Interviewer: The target is a plasmid stabilization protein from Cyanophyceae, possibly a single domain of it: MQVEFRKTFKQDLRDIKDRKVLERIRAAIEEVENASSLLSVANVKSIQGHVGYYRIRIGDFRLGLYLDKSVVAFVRVLHRKEMYRYFP

The starting nanobody, numbered sequentially along its chain, is: QVQLQESGGGLVQPGGSLTLSCAASGYTDSINVMGWFRQAPGKENEGVAAIIVLFGITTYADSVKGRFTISRDNAKDTVYLRMNSLKPEDTAIYYCASKDSLLRSLTQFKYWGQGTQVTVSS

Predicted complex (target, then binder):
């Protein structure tokens, strides 16, 4: 699938210093880029009440996604305690 | 839509060092990977090093590991290739390239510079 990165995602990513977490985020993005369907990606769930919005679980972090046709936008990467407060 | 310009090539003795620069301009927000490639006379183009811009994660060809370092200035759309312990086998035209995919493959780079010559000879 085609992927894009919102400025908010790039900003969030700068605040993550743990290299193991960063590598897991990178690997998840690669998995999405290689996938033909977002539902085939590990640890993905739709966000109830928000059509086109998904999240990927990576330890204590969550990737916030928006799917428009075949393009996946990476919108946020937040700690799980902050995820639903700021995403969508 | 992206233009790449290499600089810093030249003639150096075996064991010497050079640093190459690649300045990106145009629609640089689309750049996800930048890399260096080289082509020696009569040989195929080969990947040398790459950096994943968002993560600062680097990869190297086995033939250059421990001698070459790719880096990027966070404030600039510029990558560098620091080449130490140069050998005659490193003689080539060095190309900067970029792509808008995060896949680590050294193939399918979309935008290319014009190249800079590196010559390692006594």
């Amino acid at each position: 699938m085609q992927v894009e990165f919102r400025k908010t995602f790039k900003q969030d990513l700068r605040d993550i210093k743990d290299r193991k977490v960063l590598e897991r985020i990178r690997a998840a993005i690669e998995e999405v880029e290689n996938a033909s369907s977002l539902l085939s990606v590990a640890n993905v769930k739709s966000i109830q009440g928000h059509v086109g919005y998904y999240r990927i679980r990576i330890g204590d972090f969550r990737l916030g996604l928006y799917l428009d046709k075949s393009v996946v936008a990476f919108v946020r990467v937040l700690h799980r305690k902050e995820m639903y407060r700021y995403f969508p | 839509q992206v233009q790449l310009q290499e600089s810093g090539g030249g003639l150096v003795q075996p064991g010497g060092s050079l640093t190459l620069s690649c300045a990106a301009s145009g629609y640089t927000d689309s750049i996800n990977v930048m890399g260096w490639f080289r082509q020696a006379p009569g040989k195929e183009n080969e990947g040398v090093a790459a950096i994943i811009v968002l993560f600062g994660i680097t990869t190297y060809a086995d033939s250059v590991k421990g001698r070459f370092t790719i880096s990027r200035d966070n404030a600039k759309d510029t990558v560098y290739l620091r080449m130490n312990s140069l050998k005659p086998e490193d003689t080539a035209i060095y190309y900067c390239a970029s792509k808008d995919s995060l896949l680590r493959s050294l193939t399918q780079f979309k935008y290319w510079g014009q190249g800079t010559q590196v010559t390692v000879s006594s």

Designer: Every structure and outcome here comes from a prediction model, and no binding has been measured.

Interviewer: What does the first mutant, N32Y+I57Y, do?

Designer: Predicted affinity is essentially unchanged. In CDR1, Tyr32 rests against the target's Phe5, as asparagine does. In CDR2, Tyr57 keeps isoleucine's contact with the target's Arg26 and adds a hydrogen bond to the backbone of Glu23. The larger rings bring no net benefit, so the starting design remains the baseline.

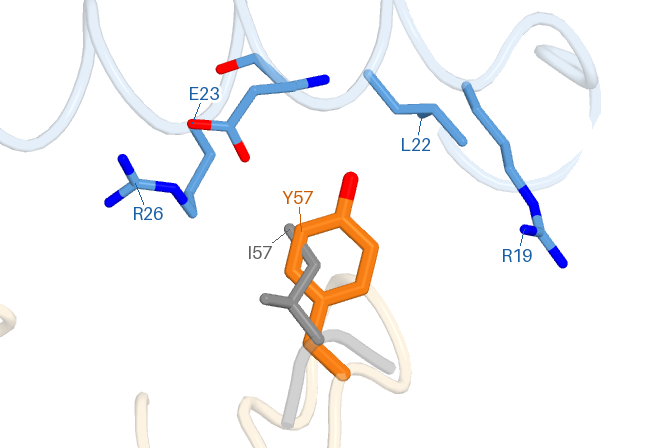
I57Y with the target's Arg19, Leu22, Glu23 and Arg26; in all close-ups the old side chain is gray, the new one orange and target residues blue. These views use one predicted model apiece and draw its polar contacts as dashes; the discussion ignores those that don't recur across predictions.

Interviewer: How about L102I, in CDR3?

Designer: It is computed to be favorable and becomes the baseline. Like leucine, Ile102 lies against the target's Phe5 and Ile29 and hydrogen-bonds through its backbone to Glu33. Elsewhere, the binder's Phe55 loses the target's Leu22, and its Leu103 loses Glu33. These contacts don't explain the gain, though branching closer to the backbone may suit this hydrophobic patch.

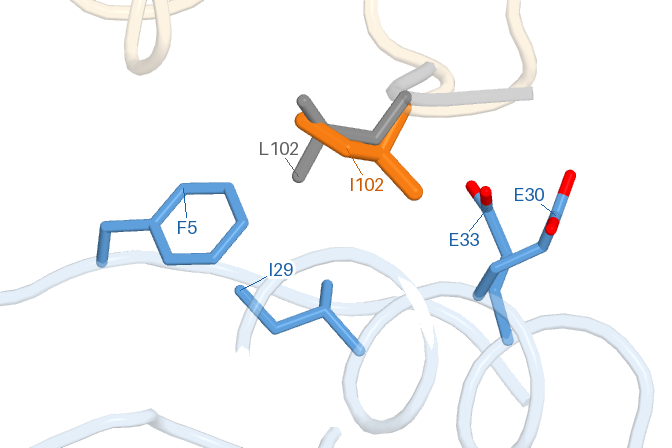
L102I with the target's Phe5, Ile29, Glu30 and Glu33.

Interviewer: And N32A+L54I+L103A, which spans all three CDRs?

Designer: Computed binding goes up, and all three are carried forward. Ala32 now only grazes the target's Phe5, while Ile54 keeps leucine's contacts with Phe5, Lys10 and Leu13. Ala103 still meets the target's Glu30 and adds a backbone hydrogen bond to Glu33. The binder's Tyr27 gains packing and a hydrogen bond with the target's Glu4, although its Asp29 also comes near that like charge. Smaller side chains may let the loops settle closer, but no single substitution can be credited.

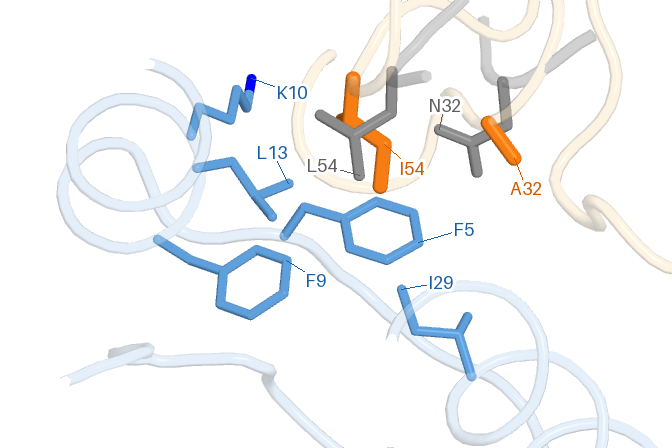
L54I and N32A with the target's Phe5, Phe9, Lys10, Leu13 and Ile29.

Interviewer: What happens with I31P+R104Q?

Designer: Predicted affinity is much lower, so the baseline stays. The binder's Ile31 only brushes the target's Phe5, and proline has no lasting contact. Position 104 skims the target's Glu30 as either arginine or glutamine. More telling, the binder's Tyr27 loses its hold on the target's Glu4. Proline may distort CDR1, though removing a positive charge could also matter.

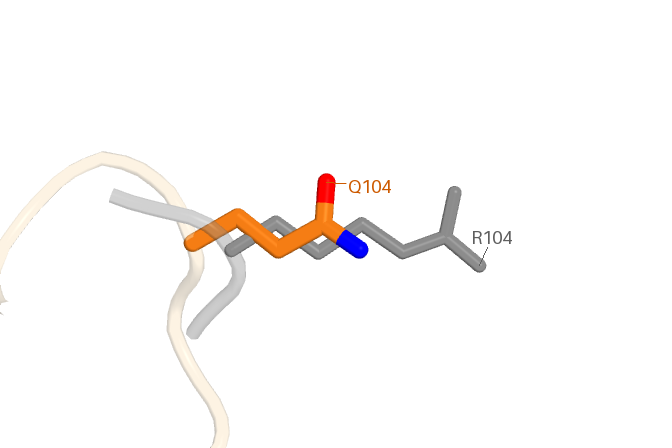
R104Q, with no target residue near enough to be drawn.

Interviewer: What about F55W+I102V?

Designer: This pair is expected to reduce affinity sharply and is dropped. The binder's Phe55 lies along a target helix, touching Leu13, Leu22, Ile25, Arg26 and Ile29. Tryptophan keeps only Leu13 and Arg26, suggesting that its larger ring fits poorly. Val102 retains isoleucine's contacts, adding packing on the target's Glu30 and a backbone hydrogen bond to Arg26.

Elsewhere, the binder's Arg104 gains a salt bridge to the target's Glu23, but its Asp29 loses one to Lys10, and its Arg72 approaches the like-charged Arg14. The ring is the likelier cause, although it isn't tested alone.

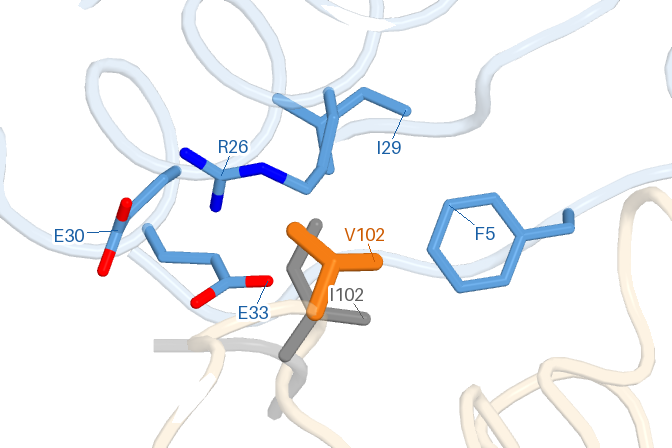
I102V with the target's Phe5, Arg26, Ile29, Glu30 and Glu33.

Interviewer: How does Y27P+F55I fare?

Designer: It is less likely to bind, by the model, and isn't kept. Pro27 loses tyrosine's hydrogen bond and packing with the target's Glu4, and the binder's Asp29 lets go of Phe5. Ile55 still reaches the target's Leu13, Leu22 and Arg26, but misses Ile25 and Ile29. New packing from the binder's Ile52 and Ile57 apparently fails to compensate, and either substitution could be responsible.

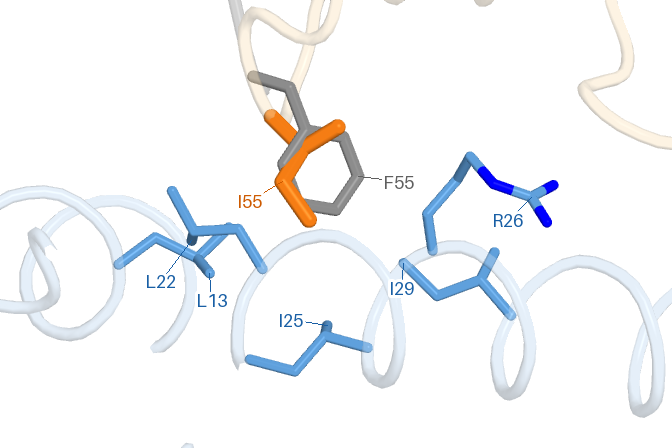
F55I with the target's Leu13, Leu22, Ile25, Arg26 and Ile29.

Interviewer: What comes of D100P+S101G, in CDR3?

Designer: Predicted affinity is higher, making this the new baseline. Asp100 sits at the fringe of the target's Val3 and Glu33, while proline brushes only Val3. Gly101 gives up serine's hydrogen bond to Glu33. However, the binder's Ala103 now packs against Glu33, and its Ser105 hydrogen-bonds to the target's Asn34. Removing an acid near a glutamate may help, as may reshaping the loop with proline and glycine.

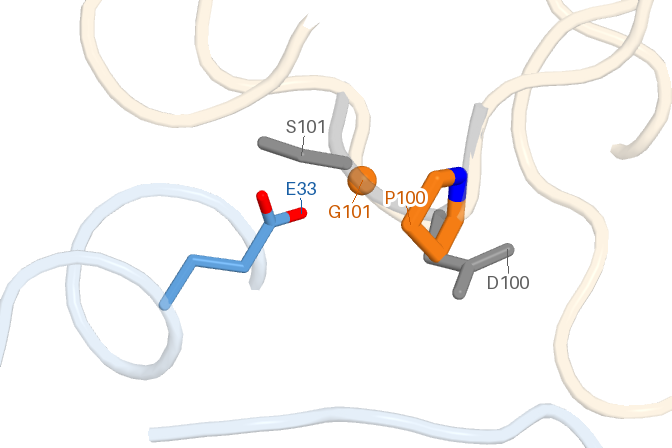
D100P and S101G with the target's Glu33.

Interviewer: And T28R+I31Y+I54V?

Designer: Computed binding goes down steeply, so the baseline holds. The binder's Thr28 lightly touches the target's Lys10, whereas arginine puts a positive charge near Arg6. Tyr31 loses isoleucine's faint contact with the target's Phe5. The shorter Val54 keeps Lys10 and Leu13 but no longer reaches Phe5. The binder's Asp29 also loses its backbone hydrogen bond to Phe5, and its Asn74 leaves Arg14. Repulsion and looser packing are both plausible causes.

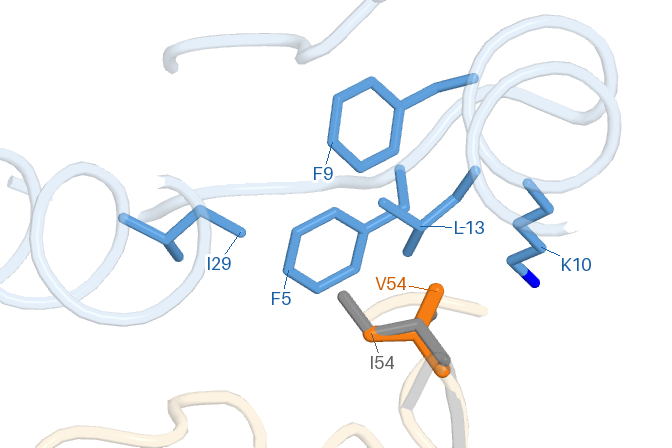
I54V with the target's Phe5, Phe9, Lys10, Leu13 and Ile29.

Interviewer: What does Q108G do?

Designer: It is computed to be neutral and isn't adopted. Neither residue at this CDR3 position holds a contact with the target. The binder's Asn74 gains a backbone hydrogen bond to the target's Arg14, while the Ser105 bond to Asn34 disappears. The binder's Asp29 loses both its salt bridge to Lys10 and its proximity to Glu4, so these shifts may cancel.

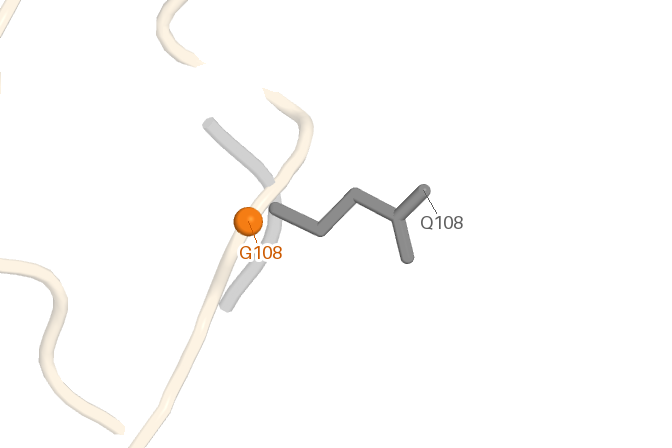
Q108G, with no target residue within drawing range.

Interviewer: How about D29H+S30Q+I52Q?

Designer: By the model, this mutant is far less likely to bind, and it is set aside. The binder's Asp29 packs on the target's Phe5, pairs with it backbone to backbone, and forms a salt bridge to Lys10. Histidine keeps only glancing contact with Glu4 and Phe5. Binder positions 30 and 52 are marginal before and after, but Ala103 loses the target's Glu33 and Asn74 loses Arg14. Losing the aspartate's attachment to the target's strand seems the best explanation, without being isolated.

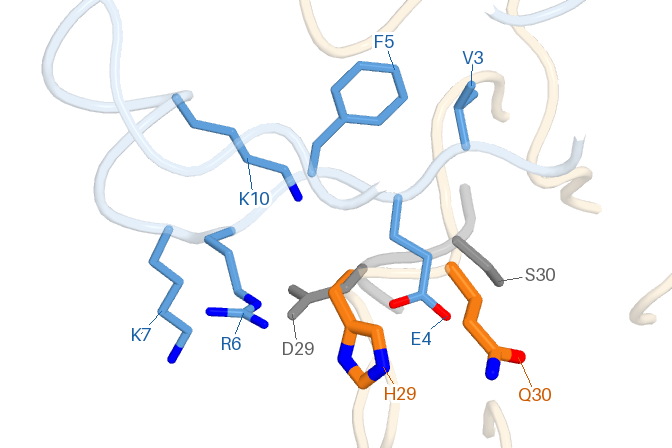
D29H and S30Q with the target's Val3, Glu4, Phe5, Arg6, Lys7 and Lys10.

Interviewer: What is the result for A32M+G101K?

Designer: It is computed to be strongly unfavorable, and the baseline is unchanged. Both longer side chains add packing where there was little: Met32 against the target's Phe5, and Lys101 against Glu33, though without a salt bridge. Meanwhile, the binder's Asp29 loses its packing and backbone bond with Phe5. The added bulk may push CDR1 off the strand. Tyrosine at 32 is tolerated in the first mutant, on a different background, so size there isn't a sufficient explanation.

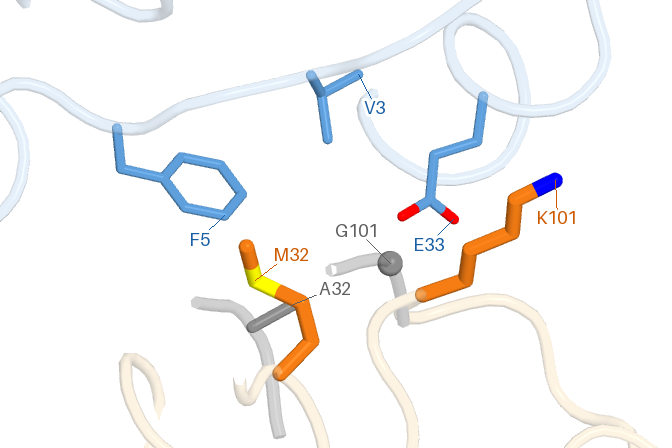
A32M and G101K with the target's Val3, Phe5 and Glu33.

Interviewer: And V33T+Q108G?

Designer: This combination is expected to enhance affinity and becomes the baseline. Neither binder position has a steady target contact, before or after. The binder's Thr28 gains a backbone hydrogen bond to the target's Lys10, while Asp29 loses its salt bridge there, Asn74 leaves Arg14, and Ala103 loses its bond to Glu33. Since Q108G alone is neutral on the same baseline, the gain points to V33T, by itself or with the glycine. It may adjust CDR1 indirectly, but the contacts give no clear reason.

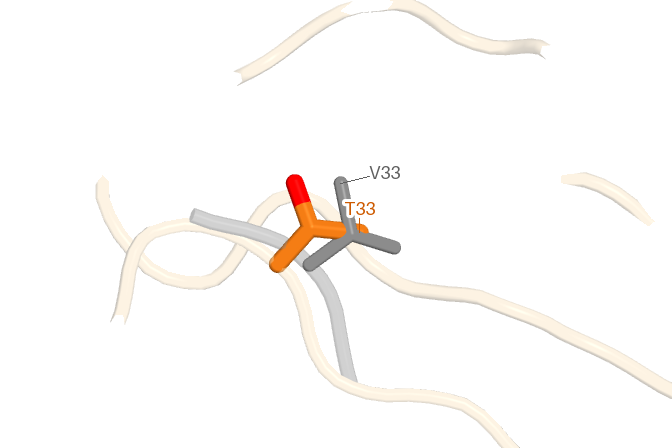
V33T, with no target residue close enough to appear.

Interviewer: What about V53I+F109Y?

Designer: Computed binding stays about level, so neither is kept. These conservative substitutions in CDR2 and CDR3 make no lasting target contact, just like the residues they replace. The binder's Ala103 regains its backbone bond to the target's Glu33, while its Arg104 moves near the like-charged Arg26.

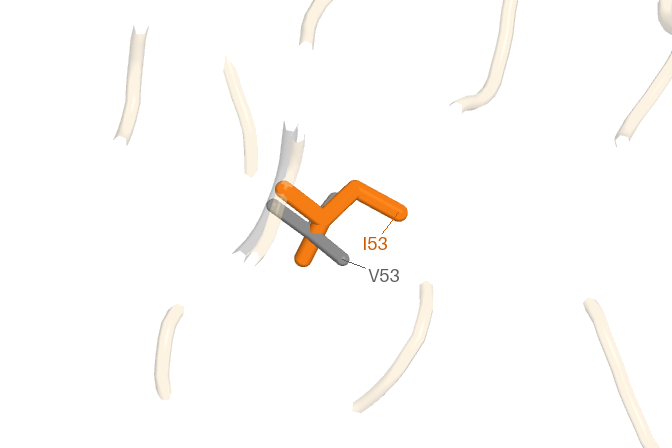
V53I, with no target residue near enough to be shown.

Interviewer: How does T107G+K110Q, in CDR3, compare?

Designer: Predicted affinity is much the same, and the baseline stands. Position 107 stays clear of the target either way, and Gln110 loses only lysine's slight touch on the target's Gln2. The backbone bond from the binder's Ala103 to Glu33 returns here too, again without a net gain.

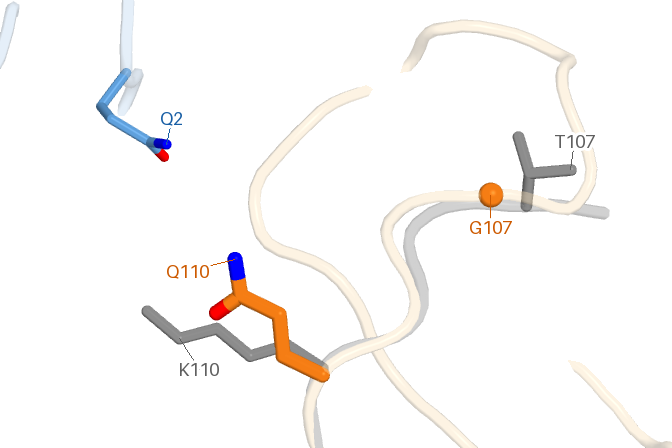
K110Q and T107G with the target's Gln2.

Interviewer: And L106F?

Designer: It is expected to leave affinity about where it is, and isn't carried forward. Neither leucine nor phenylalanine at this CDR3 position engages the target, so the ring presumably has nothing there to pack against.

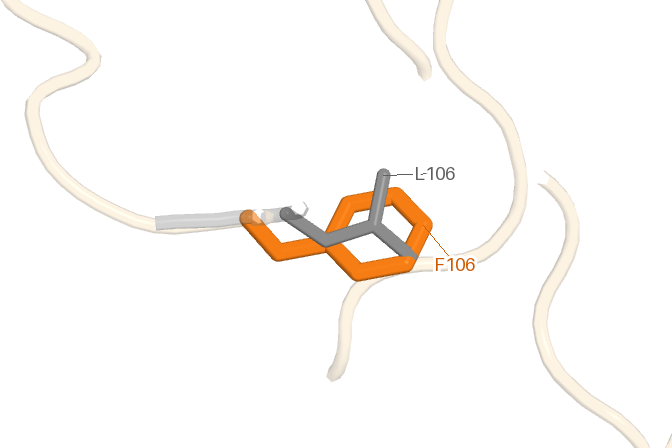
L106F, with no target residue in drawing range.

Interviewer: What does I102G do?

Designer: Predicted affinity is far lower, so isoleucine stays. Its side chain packs against the target's Arg26, Ile29 and Glu30. Glycine loses all of that, although it keeps the backbone hydrogen bond to Glu33 and adds one to Arg26. The binder's Thr28 loses its bond to Lys10, while Asp29, Ile52 and Phe55 pick up contacts. This single substitution suggests that backbone bonds cannot replace a hydrophobic side chain here, and glycine may also loosen the loop.

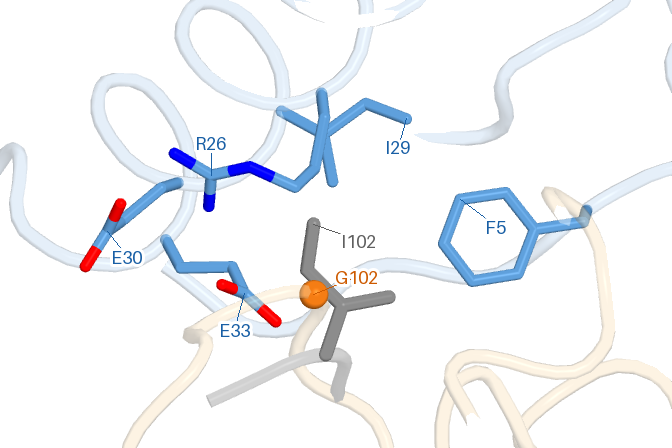
I102G with the target's Phe5, Arg26, Ile29, Glu30 and Glu33.

Interviewer: What happens with V53I+K110Q?

Designer: The pair is computed to be neutral, leaving the baseline in place. Ile53 stays off the target, as valine does, and Gln110 again loses the faint contact with the target's Gln2. The binder's Asp29 gains a salt bridge to the target's Arg6, with no evident benefit.

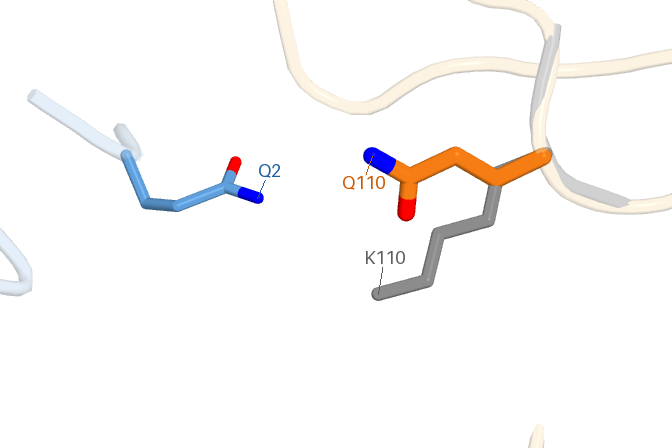
K110Q with the target's Gln2.

Interviewer: Which design comes out best overall?

Designer: The one carrying N32A+V33T+L54I+D100P+S101G+L102I+L103A+Q108G. Its predicted affinity is much higher than the starting design's, and the model is confident in its interface. Its sequence is: QVQLQESGGGLVQPGGSLTLSCAASGYTDSIATMGWFRQAPGKENEGVAAIIVIFGITTYADSVKGRFTISRDNAKDTVYLRMNSLKPEDTAIYYCASKPGIARSLTGFKYWGQGTQVTVSS

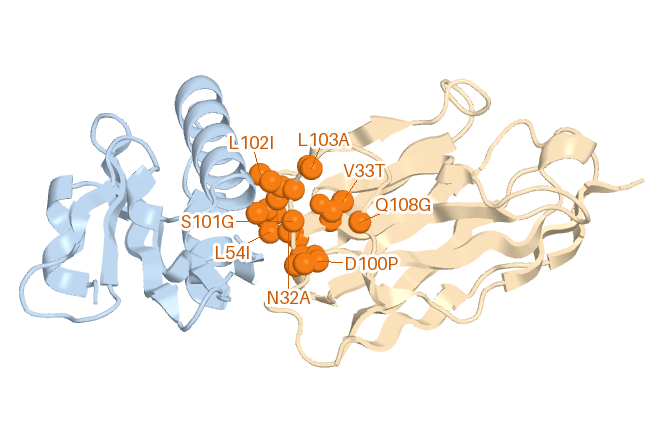
The whole final complex, with the target pale blue, the binder pale orange and side chains that differ from the start as orange spheres.

Interviewer: So what does this target want from a binder?

Designer: The predictions favor well-fitted hydrophobic side chains against its helices. The binder's Phe55 covers the target's Leu13, Ile25, Arg26 and Ile29, and mutants with tryptophan or isoleucine there fare worse. Ile54 reaches Phe5 and Lys10, and Ile57 leans on Arg26. The clearest evidence is at binder position 102, where isoleucine is preferred to leucine and greatly preferred to glycine.

They also favor keeping CDR1 against the target's strand and the adjoining helix. The binder's Tyr27 hydrogen-bonds to Glu4, its Asp29 pairs with the backbone of Phe5, and its Thr28 bonds to Lys10. Small residues at binder positions 32, 101 and 103, proline at 100 and threonine at 33 accompany the gains, though mostly in combinations.

The things to be wary of, also seen in combinations, are proline at binder positions 27 or 31, replacing Asp29, a positive charge near the target's Arg6, and long side chains at 32 and 101 together. Substitutions at outlying positions such as 53, 106, 107, 109 and 110 do little, and an extra hydrogen bond or salt bridge is no guarantee of higher predicted affinity.